Student: What is the starting design, and how does it sit on its target?

Tutor: It is a 65-residue helical minibinder against PTS sugar transporter subunit IIA from a Hydrogenedentes bacterium. All structures and outcomes here are computed predictions, with no lab measurement behind them.

Student: These are the sequences I have.

Target: MPVFGKEIPESQICIIRKKTTKYDVLNTLIDTMKQNPAITNHEAFKKAVFDREEITSTGIGSGIAIPHVRMDEVKEISIAIAIVPEGVDFDSIDNQPVHLVVLFATPKNKDKEYLQLVAKVMQSLRNEDLYQRLIKCQSPHQVALCLNT

Starting binder: MSRLERMAAKLEGKRDEFDAAFEEVVSRVDNGEDIEESEDITDDMVELLLDEDNALYFAYEMLRR

Backbone model:
Amino acid sequence: MPVFGKEIPESQICIIRKKTTKYDVLNTLIDTMKQNPAITNHEAFKKAVFDREEITSTGIGSGIAIPHVRMDEVKEISIAIAIVPEGVDFDSIDNQPVHLVVLFATPKNKDKEYLQLVAKVMQSLRNEDLYQRLIKCQSPHQVALCLNT
Amino acid sequence: MSRLERMAAKLEGKRDEFDAAFEEVVSRVDNGEDIEESEDITDDMVELLLDEDNALYFAYEMLRR
């Protein structure tokens, strides 16, 4: 059973080892979804993610950010993950760097599914051992093994 | 005013409603239950928990539970 309650394609997982910015992390993360068939308009998706993040930072503290969109151009709930071992300034609520970025893409008519997914991800990430294992992964494959077992 | 304080202020007037919805969701998820099919988790509760910055506050509280 997947740790987050949903399998995450390895192609939608990235590790950014260099010094980076919030913009670059989001751009890299969005690009992992460029070939996702559930996202029917990549440019609209990209714009929507940045527009939502600009309203209020999704850096919720404890090294975690949860950028997200709810839009008709997303046909199935989809997750992408970025690991940033060195941390990135995400304007987080606790003013600490973010090391784990979980992007949620959701159809407008799937609110209960989205709520359950967010809740399961947060519940899983209470486990400090899991969080530390994720941010120390050496490859997207290792991240997928950690989450999709 | 901190960002957390601003999020809490936006709940004013609905704080009891939010807390009740949050408790219903967190208890079920923590027990391994599926909320998608639950009639006790209403569409109004879901809409409240996911409205604007409420979704961020939900995630923040869920993570720290």
């Amino acid at each position: 059973m997947p740790v987050f309650g949903k399998e995450i394609p390895e192609s939608q997982i990235c590790i950014i080892r260099k010094k980076t910015t919030k913009y670059d992390v989001l751009n890299t993360l969005i690009d992992t979804m460029k070939q996702n068939p559930a996202i029917t308009n990549h440019e609209a998706f990209k714009k929507a993610v940045f527009d939502r993040e600009e309203i209020t930072s999704t850096g919720i503290g404890s090294g975690i950010a949860i950028p997200h969109v709810r839009m008709d151009e997303v046909k199935e709930i989809s997750i992408a993950i970025a690991i940033v071992p060195e941390g990135v300034d995400f304007d987080s609520i606790d003013n600490q760097p973010v090391h784990l970025v979980v992007l949620f893409a959701t159809p407008k008519n799937k609110d209960k599914e989205y709520l359950q997914l967010v809740a399961k991800v947060m519940q899983s990430l209470r486990n400090e051992d899991l969080y530390q294992r994720l941010i120390k992964c050496q490859s997207p494959h290792q991240v997928a093994l950690c989450l999709n077992t | 005013m901190s960002r957390l304080e601003r999020m809490a202020a936006k709940l004013e007037g609905k704080r009891d409603e939010f807390d009740a919805a949050f408790e219903e969701v967190v208890s079920r998820v923590d027990n391994g239950e599926d909320i998608e099919e639950s009639e006790d988790i209403t569409d109004d509760m879901v809409e409240l928990l996911l409205d604007e910055d409420n979704a961020l506050y939900f995630a923040y509280e869920m993570l720290r539970r």

Where do they meet?

Tutor: The binder's second and third helices, and the loop between them, lie along the target helix running from D111 to R126. Its fourth helix also covers that helix and reaches target T56, T58, I60 and I64, while its first rests on target D91 and I93. Each round builds on the best design so far and is compared with it.

Student: The first round is D34Q+L50W. Should it be considered a gain-of-binding variant?

Tutor: No, it is predicted to lose a lot of binding, and is dropped. In the third helix, L50 lies against target D111, Y114 and L115. Tryptophan reaches target R70 and hydrogen-bonds to D111 but leaves L115, and binder salt bridges to R52 and R126 disappear. The ring may be too bulky here. Loop position 34 only grazes target Q116 either way.

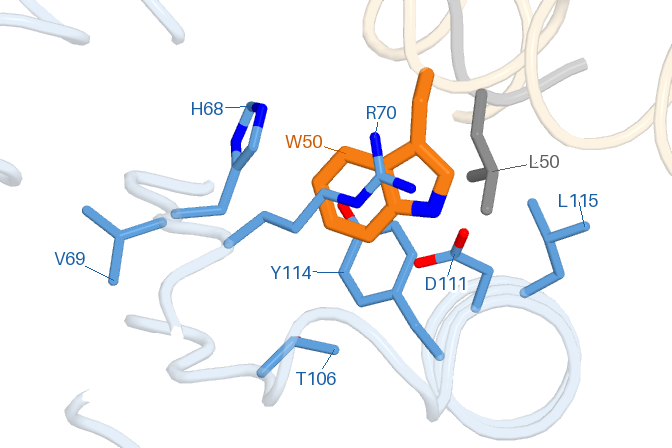
L50W near target R70, D111, Y114 and L115, with the old side chain gray, the new one orange and target residues blue. Here and below, any dashes link polar atoms that lie close in one sampled model; a bond that most other predictions lack is treated as absent in the text.

Student: True or false: L50M+L63A would favor binding.

Tutor: False; the prediction is weaker binding. Methionine at 50 trades target D111 for R70. In the fourth helix, L63 nestles among target I64, M122 and L125, which alanine is too short to fill. That lost hydrophobic packing is a plausible cause, though either replacement could contribute. Both leucines stay.

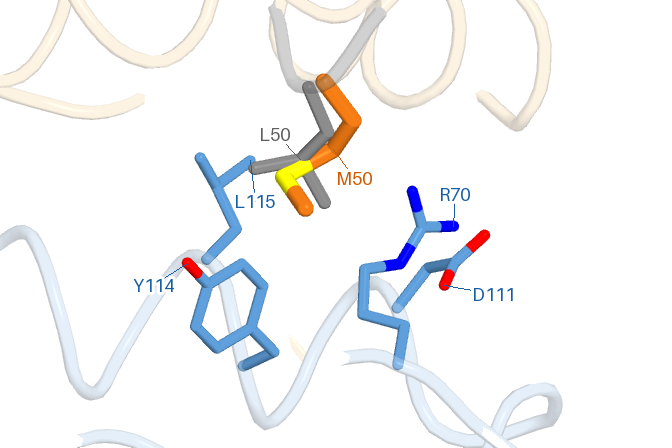
L50M beside target R70, D111, Y114 and L115.

Student: Rate I35V+E36K as positive, negative or null for affinity.

Tutor: Null, most likely, in the model, so neither is kept. In the loop, valine loses target L115 but holds its backbone hydrogen bond to Q116. Lysine removes the like-charge pairing of binder E36 with target E113 and loses contact with K112, with no net benefit.

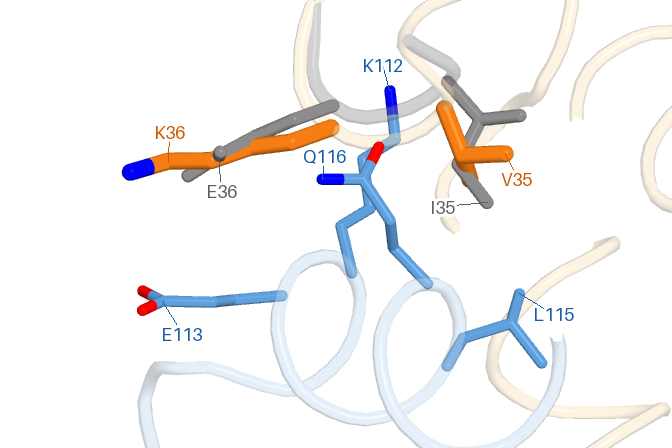
I35V+E36K near target K112, E113, L115 and Q116.

Student: Does E36K+R64Q make this a better binder?

Tutor: No, it is predicted to be no different. K36 again touches target E113. Glutamine gives up the hydrogen bonds from binder R64 to target S62 and the I60 backbone, so these seem dispensable, unless the two replacements offset each other.

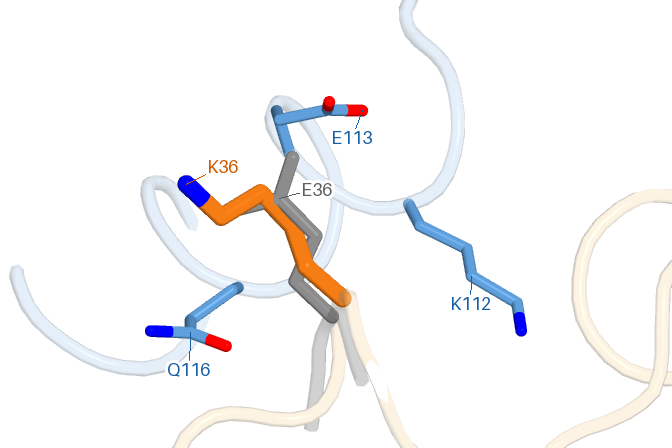
E36K beside target K112, E113 and Q116.

Student: Would E52F+L63M count as gaining binding?

Tutor: No, the computed loss is large, and the pair is discarded. Phenylalanine in the fourth helix only skims target R52 and I55, perhaps leaving a greasy ring exposed where glutamate suited the nearby positive charge. Methionine at 63 keeps target I64 and M122 but loses L125. The blame cannot be divided between them.

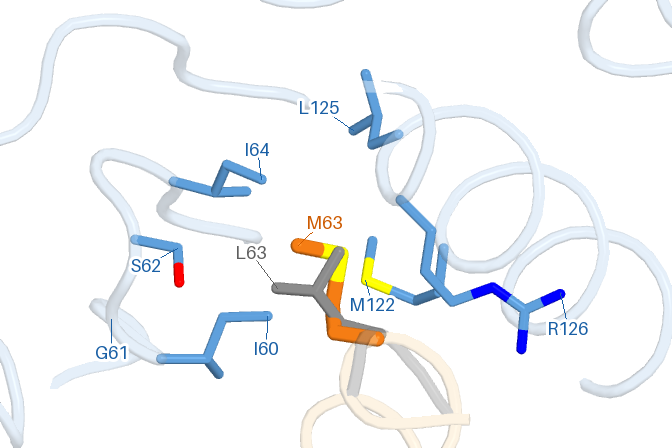
L63M among target I64, M122, L125 and R126.

Student: True or false: I41F+A55H would favor binding.

Tutor: True, as modelled, and it becomes the best design so far. A55, in the fourth helix, has no lasting target contact. Histidine there lies against target H68, Y114 and V118 and hydrogen-bonds to Y114, apparently filling vacant space with a ring that can both pack and bond. In the loop, phenylalanine at 41 keeps touching target K112 and adds L115. Either replacement may supply the gain.

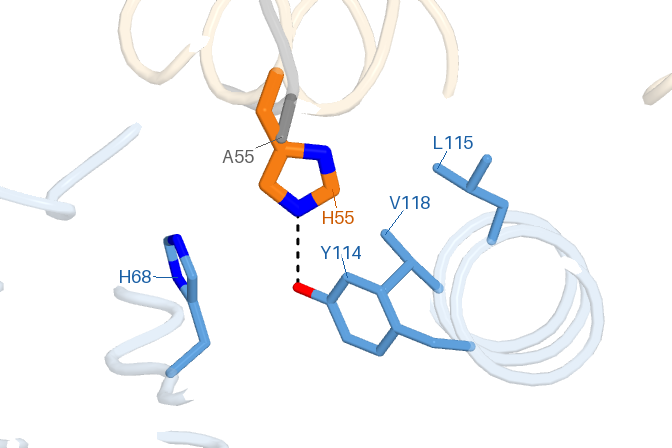
A55H beside target H68, Y114, L115 and V118.

Student: Is M7Y+L63D positive, negative or null?

Tutor: Negative, by prediction, so it is set aside. Tyrosine in the first helix rests on target I93, as methionine does. Aspartate at 63 retains only target M122, losing I64, L125 and R126. A short, charged side chain probably fits poorly in this largely hydrophobic patch.

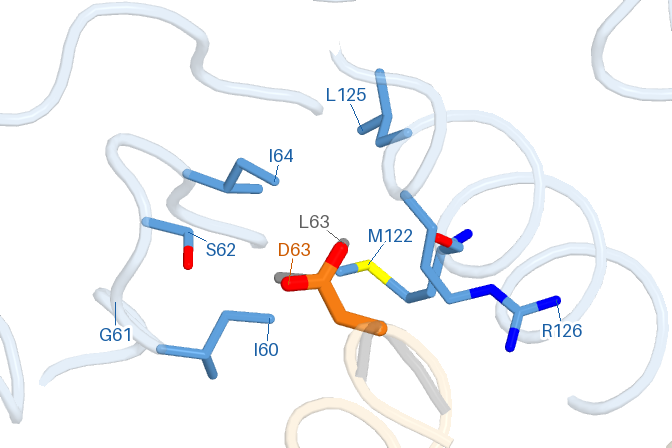
L63D near target I64, M122, L125 and R126.

Student: Does V26S+L63R improve the binder?

Tutor: No, predicted binding is about the same, and neither is adopted. Serine in the second helix hydrogen-bonds to target Q123, which valine hardly reaches. Arginine keeps all of L63's packing partners, hydrogen-bonds to the target backbone at S62 and L125, and forms a salt bridge with E128. Its long stem may stand in for leucine while the charge reaches outward.

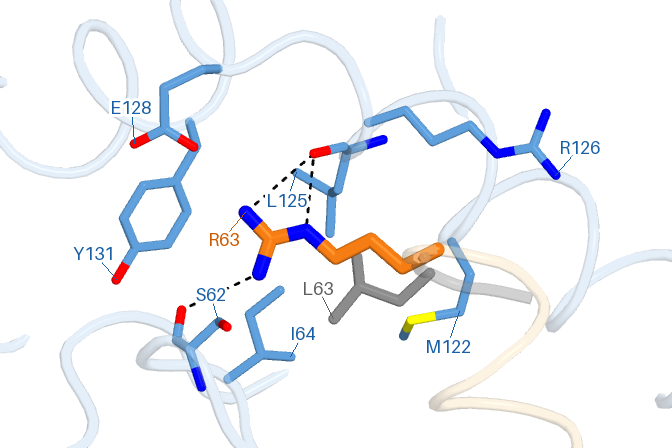
L63R with target S62, I64, M122, L125, R126 and E128.

Student: Should R3K+D34P be considered a gain of binding?

Tutor: No, it is expected to be neutral, and is not kept. Lysine in the first helix preserves the salt bridge to target D91 and the contact with I93, losing the hydrogen bond to the S92 backbone. Proline, like aspartate, just brushes target Q116.

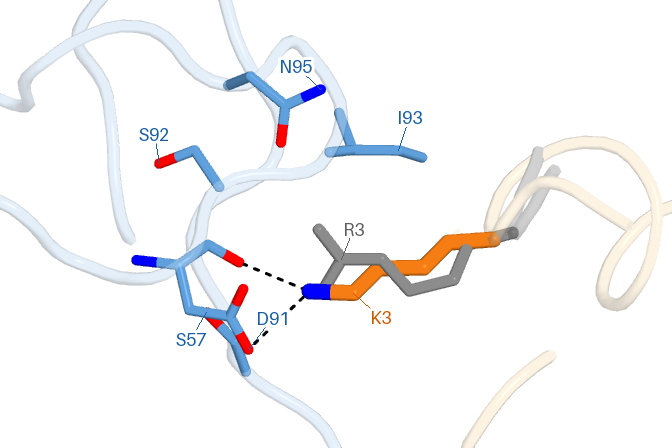
R3K near target D91, S92 and I93.

Student: True or false: D34P+I35L would favor binding.

Tutor: True, according to the prediction, and this is now the best design so far. The contacts explain little: P34 still grazes target Q116, and leucine meets K112 and Q116 just as isoleucine does. Binder R28 gains a backbone hydrogen bond to Q116, so the loop may settle differently. D34P brings no gain alongside R3K, which hints at leucine or the combination without isolating either.

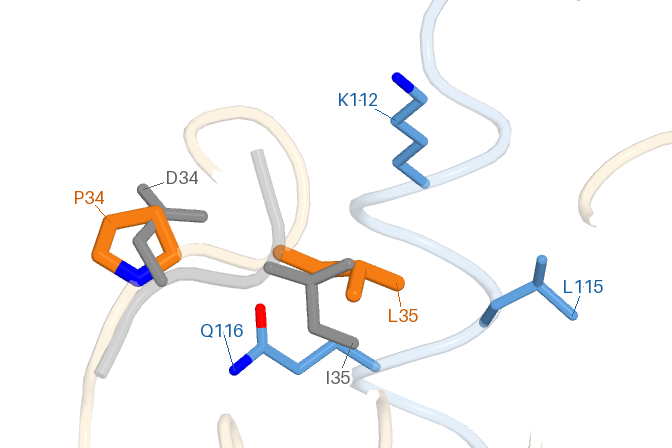
D34P+I35L beside target K112, L115 and Q116.

Student: How would you rate E33T+L56I for affinity?

Tutor: Probably null, in the model. Loop position 33 keeps its hydrogen bond to target Q116 through the backbone, which needs no particular side chain. In the fourth helix, isoleucine at 56 keeps target T58 and exchanges T56 for I60 and I93, seemingly an even trade.

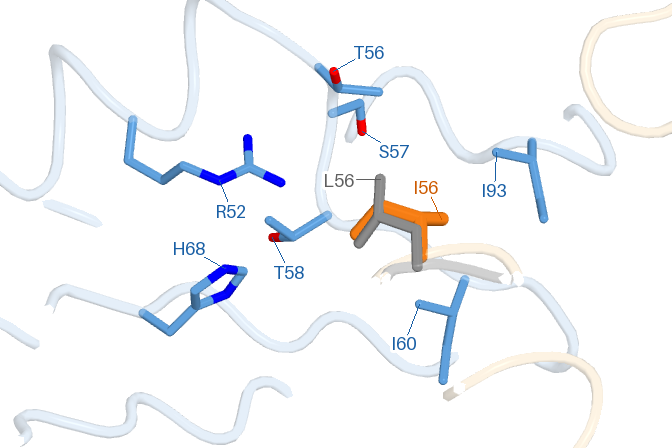
L56I among target T56, T58, I60 and I93.

Student: Does E33T+E36A make a better binder?

Tutor: No, the predictions show no real difference. The backbone bond from 33 to target Q116 survives. Alanine at 36 sheds both the packing on target K112 and E113 and the like-charge pairing with E113, suggesting that their net contribution is small.

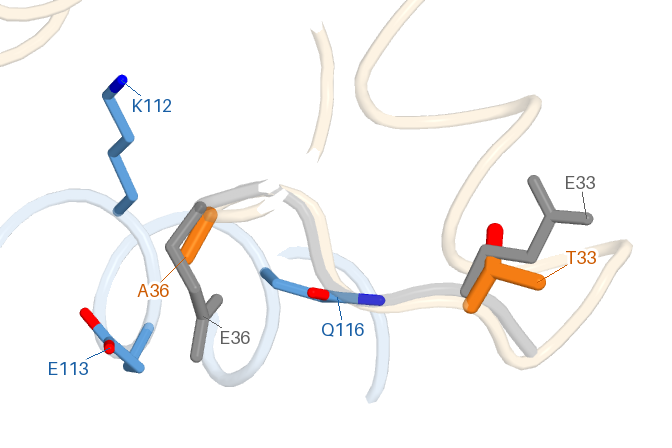
E33T+E36A near target K112, E113 and Q116.

Student: Is D53E+E61K a gain-of-binding variant?

Tutor: No, computed binding is neutral. Both sit in the fourth helix. Either acid at 53 scarcely meets target T56, and position 61 has no consistent partner with either charge, so there is little to gain or lose.

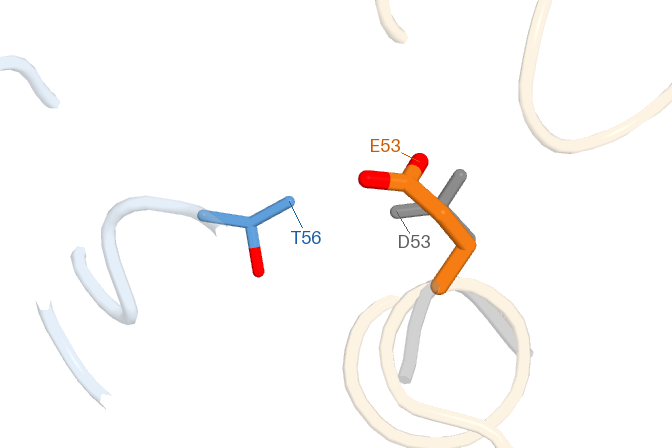
D53E beside target T56.

Student: True or false: L35Y+L56E would favor binding.

Tutor: False; it is predicted to disfavor binding, and is dropped. Tyrosine shifts from target K112 to E113, and the backbone hydrogen bonds from binder 28, 33 and 35 to target Q116 all vanish. Glutamate at 56 gains a salt bridge to target R52 but brings charge up against T58 and I60. A displaced loop or a poorly solvated acid could each account for the loss.

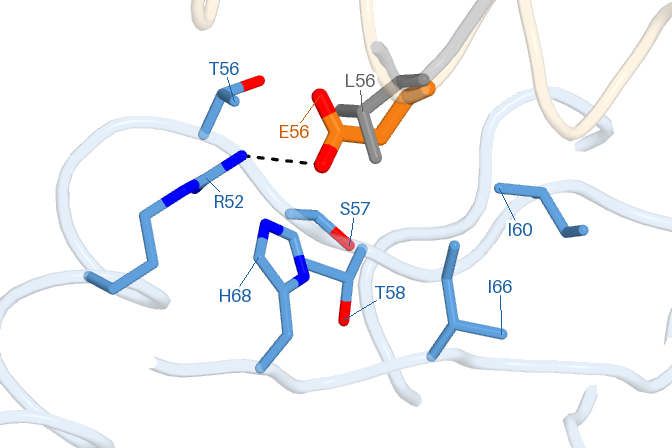
L56E among target R52, T56, T58 and I60.

Student: Positive, negative or null for V46T+L56I?

Tutor: Most likely null, as computed. Threonine, similar in shape to valine but polar, keeps target D111 and loses K112 from its place in the third helix. Isoleucine at 56 again swaps target T56 for I60. Both conservative changes appear tolerated.

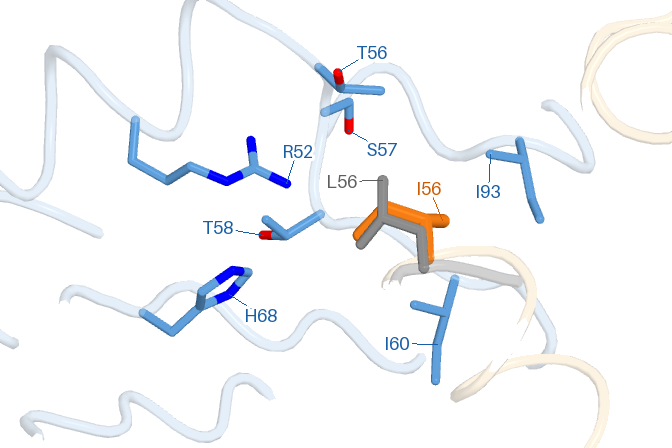
L56I near target T56, T58 and I60.

Student: Does R28A+V46T give a better binder?

Tutor: No, it is predicted to bind much the same. At 28, in the second helix, alanine retains the backbone hydrogen bond to target Q116, so arginine's side chain seems unnecessary. T46 again touches target D111 without K112.

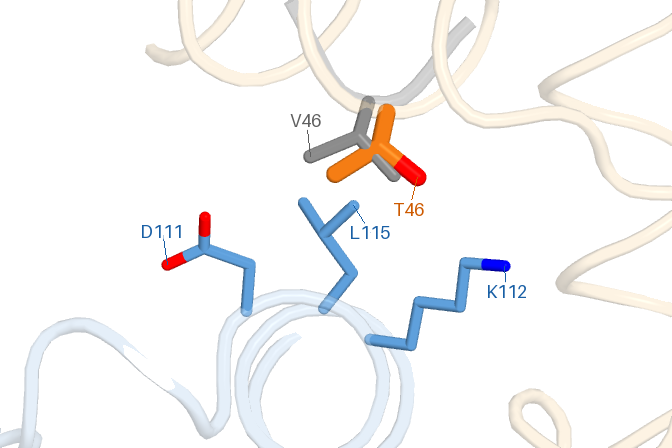
V46T beside target D111, K112 and L115.

Student: Should R28A+E36A be considered a gain?

Tutor: No, modelled binding is neutral. A28 keeps its backbone bond to target Q116, and A36 touches E113 while losing K112. Removing the acid next to target E113 once again brings no evident reward.

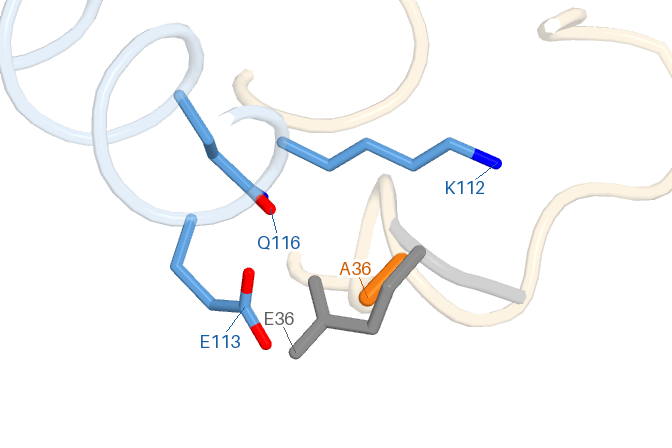
E36A near target K112, E113 and Q116.

Student: True or false: E33L+R65E would favor binding.

Tutor: False; binding is expected to be unaffected. Position 33 bonds to target Q116, and the terminal position 65 to target R126, through the backbone both before and after. Glutamate makes no salt bridge with R126, which may be why reversing the charge achieves nothing.

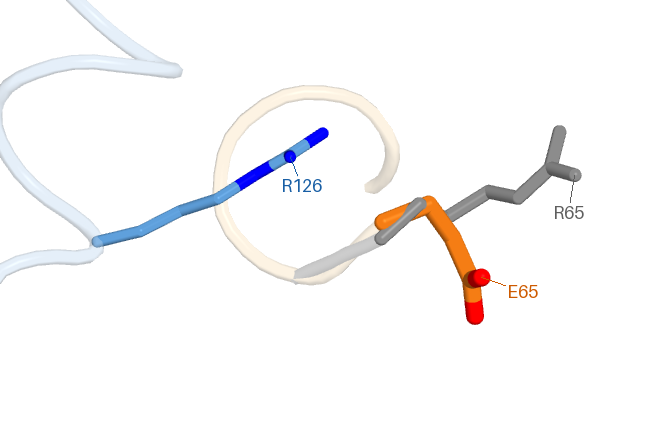
R65E beside target R126.

Student: Rate E36R+H55P for affinity.

Tutor: Strongly negative, by prediction, so it is discarded. Arginine at 36 only grazes target K112. Proline at 55 loses target H68, V118 and the hydrogen bond to Y114, and may also distort the fourth helix. Binder F41 comes away from target K112 too. Since other replacements at 36 are tolerated, proline is the likelier cause, though it is not tested alone.

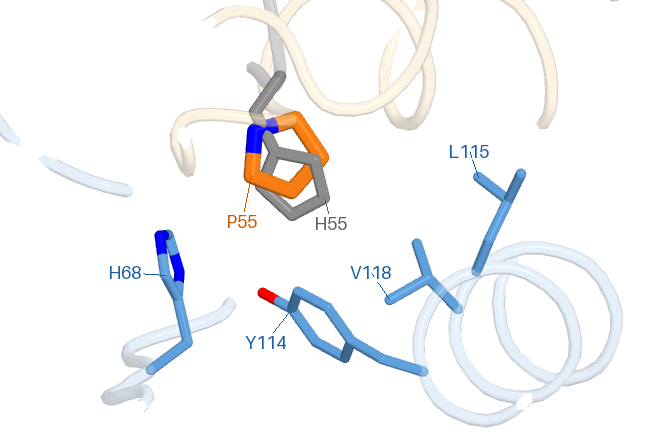
H55P near target H68, Y114, L115 and V118.

Student: Which design is best overall?

Tutor: The one carrying D34P+I35L+I41F+A55H. It is predicted to bind far better than the start, with a confidently modelled interface.

Final binder: MSRLERMAAKLEGKRDEFDAAFEEVVSRVDNGEPLEESEDFTDDMVELLLDEDNHLYFAYEMLRR

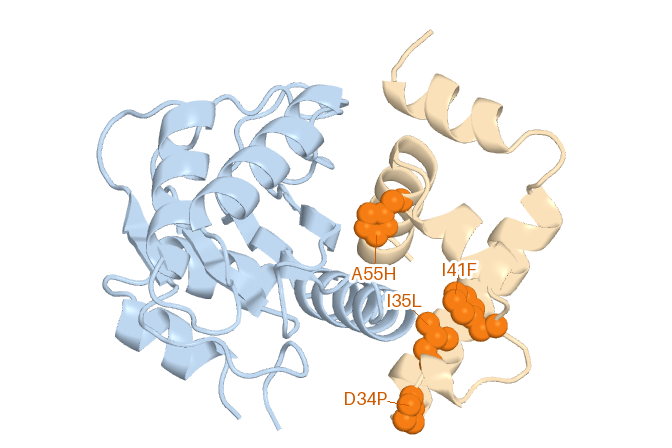
The final complex, with the target pale blue, the binder pale orange and side chains that differ from the start as orange spheres.

Student: What does this target want from a binder?

Tutor: The predictions favor close packing along the target helix from D111 to R126, although paired replacements leave individual credit uncertain. On the binder, they favor histidine at 55 against target H68, Y114 and V118, phenylalanine at 41 against K112 and L115, and leucine at 50 across D111, Y114 and L115. Position 63 appears to need a side chain that reaches target I64, M122 and L125, as leucine and arginine do. Position 56 suits leucine or isoleucine, and the loop does best with P34 and L35, keeping its backbone bonds to target Q116.

Binder positions 28, 33, 36, 61 and 65 look permissive, and extra salt bridges do not by themselves raise predicted affinity. The replacements to avoid, each seen in a losing pair, are proline at 55, tryptophan or methionine at 50, alanine, aspartate or methionine at 63, tyrosine at 35, phenylalanine at 52 and glutamate at 56.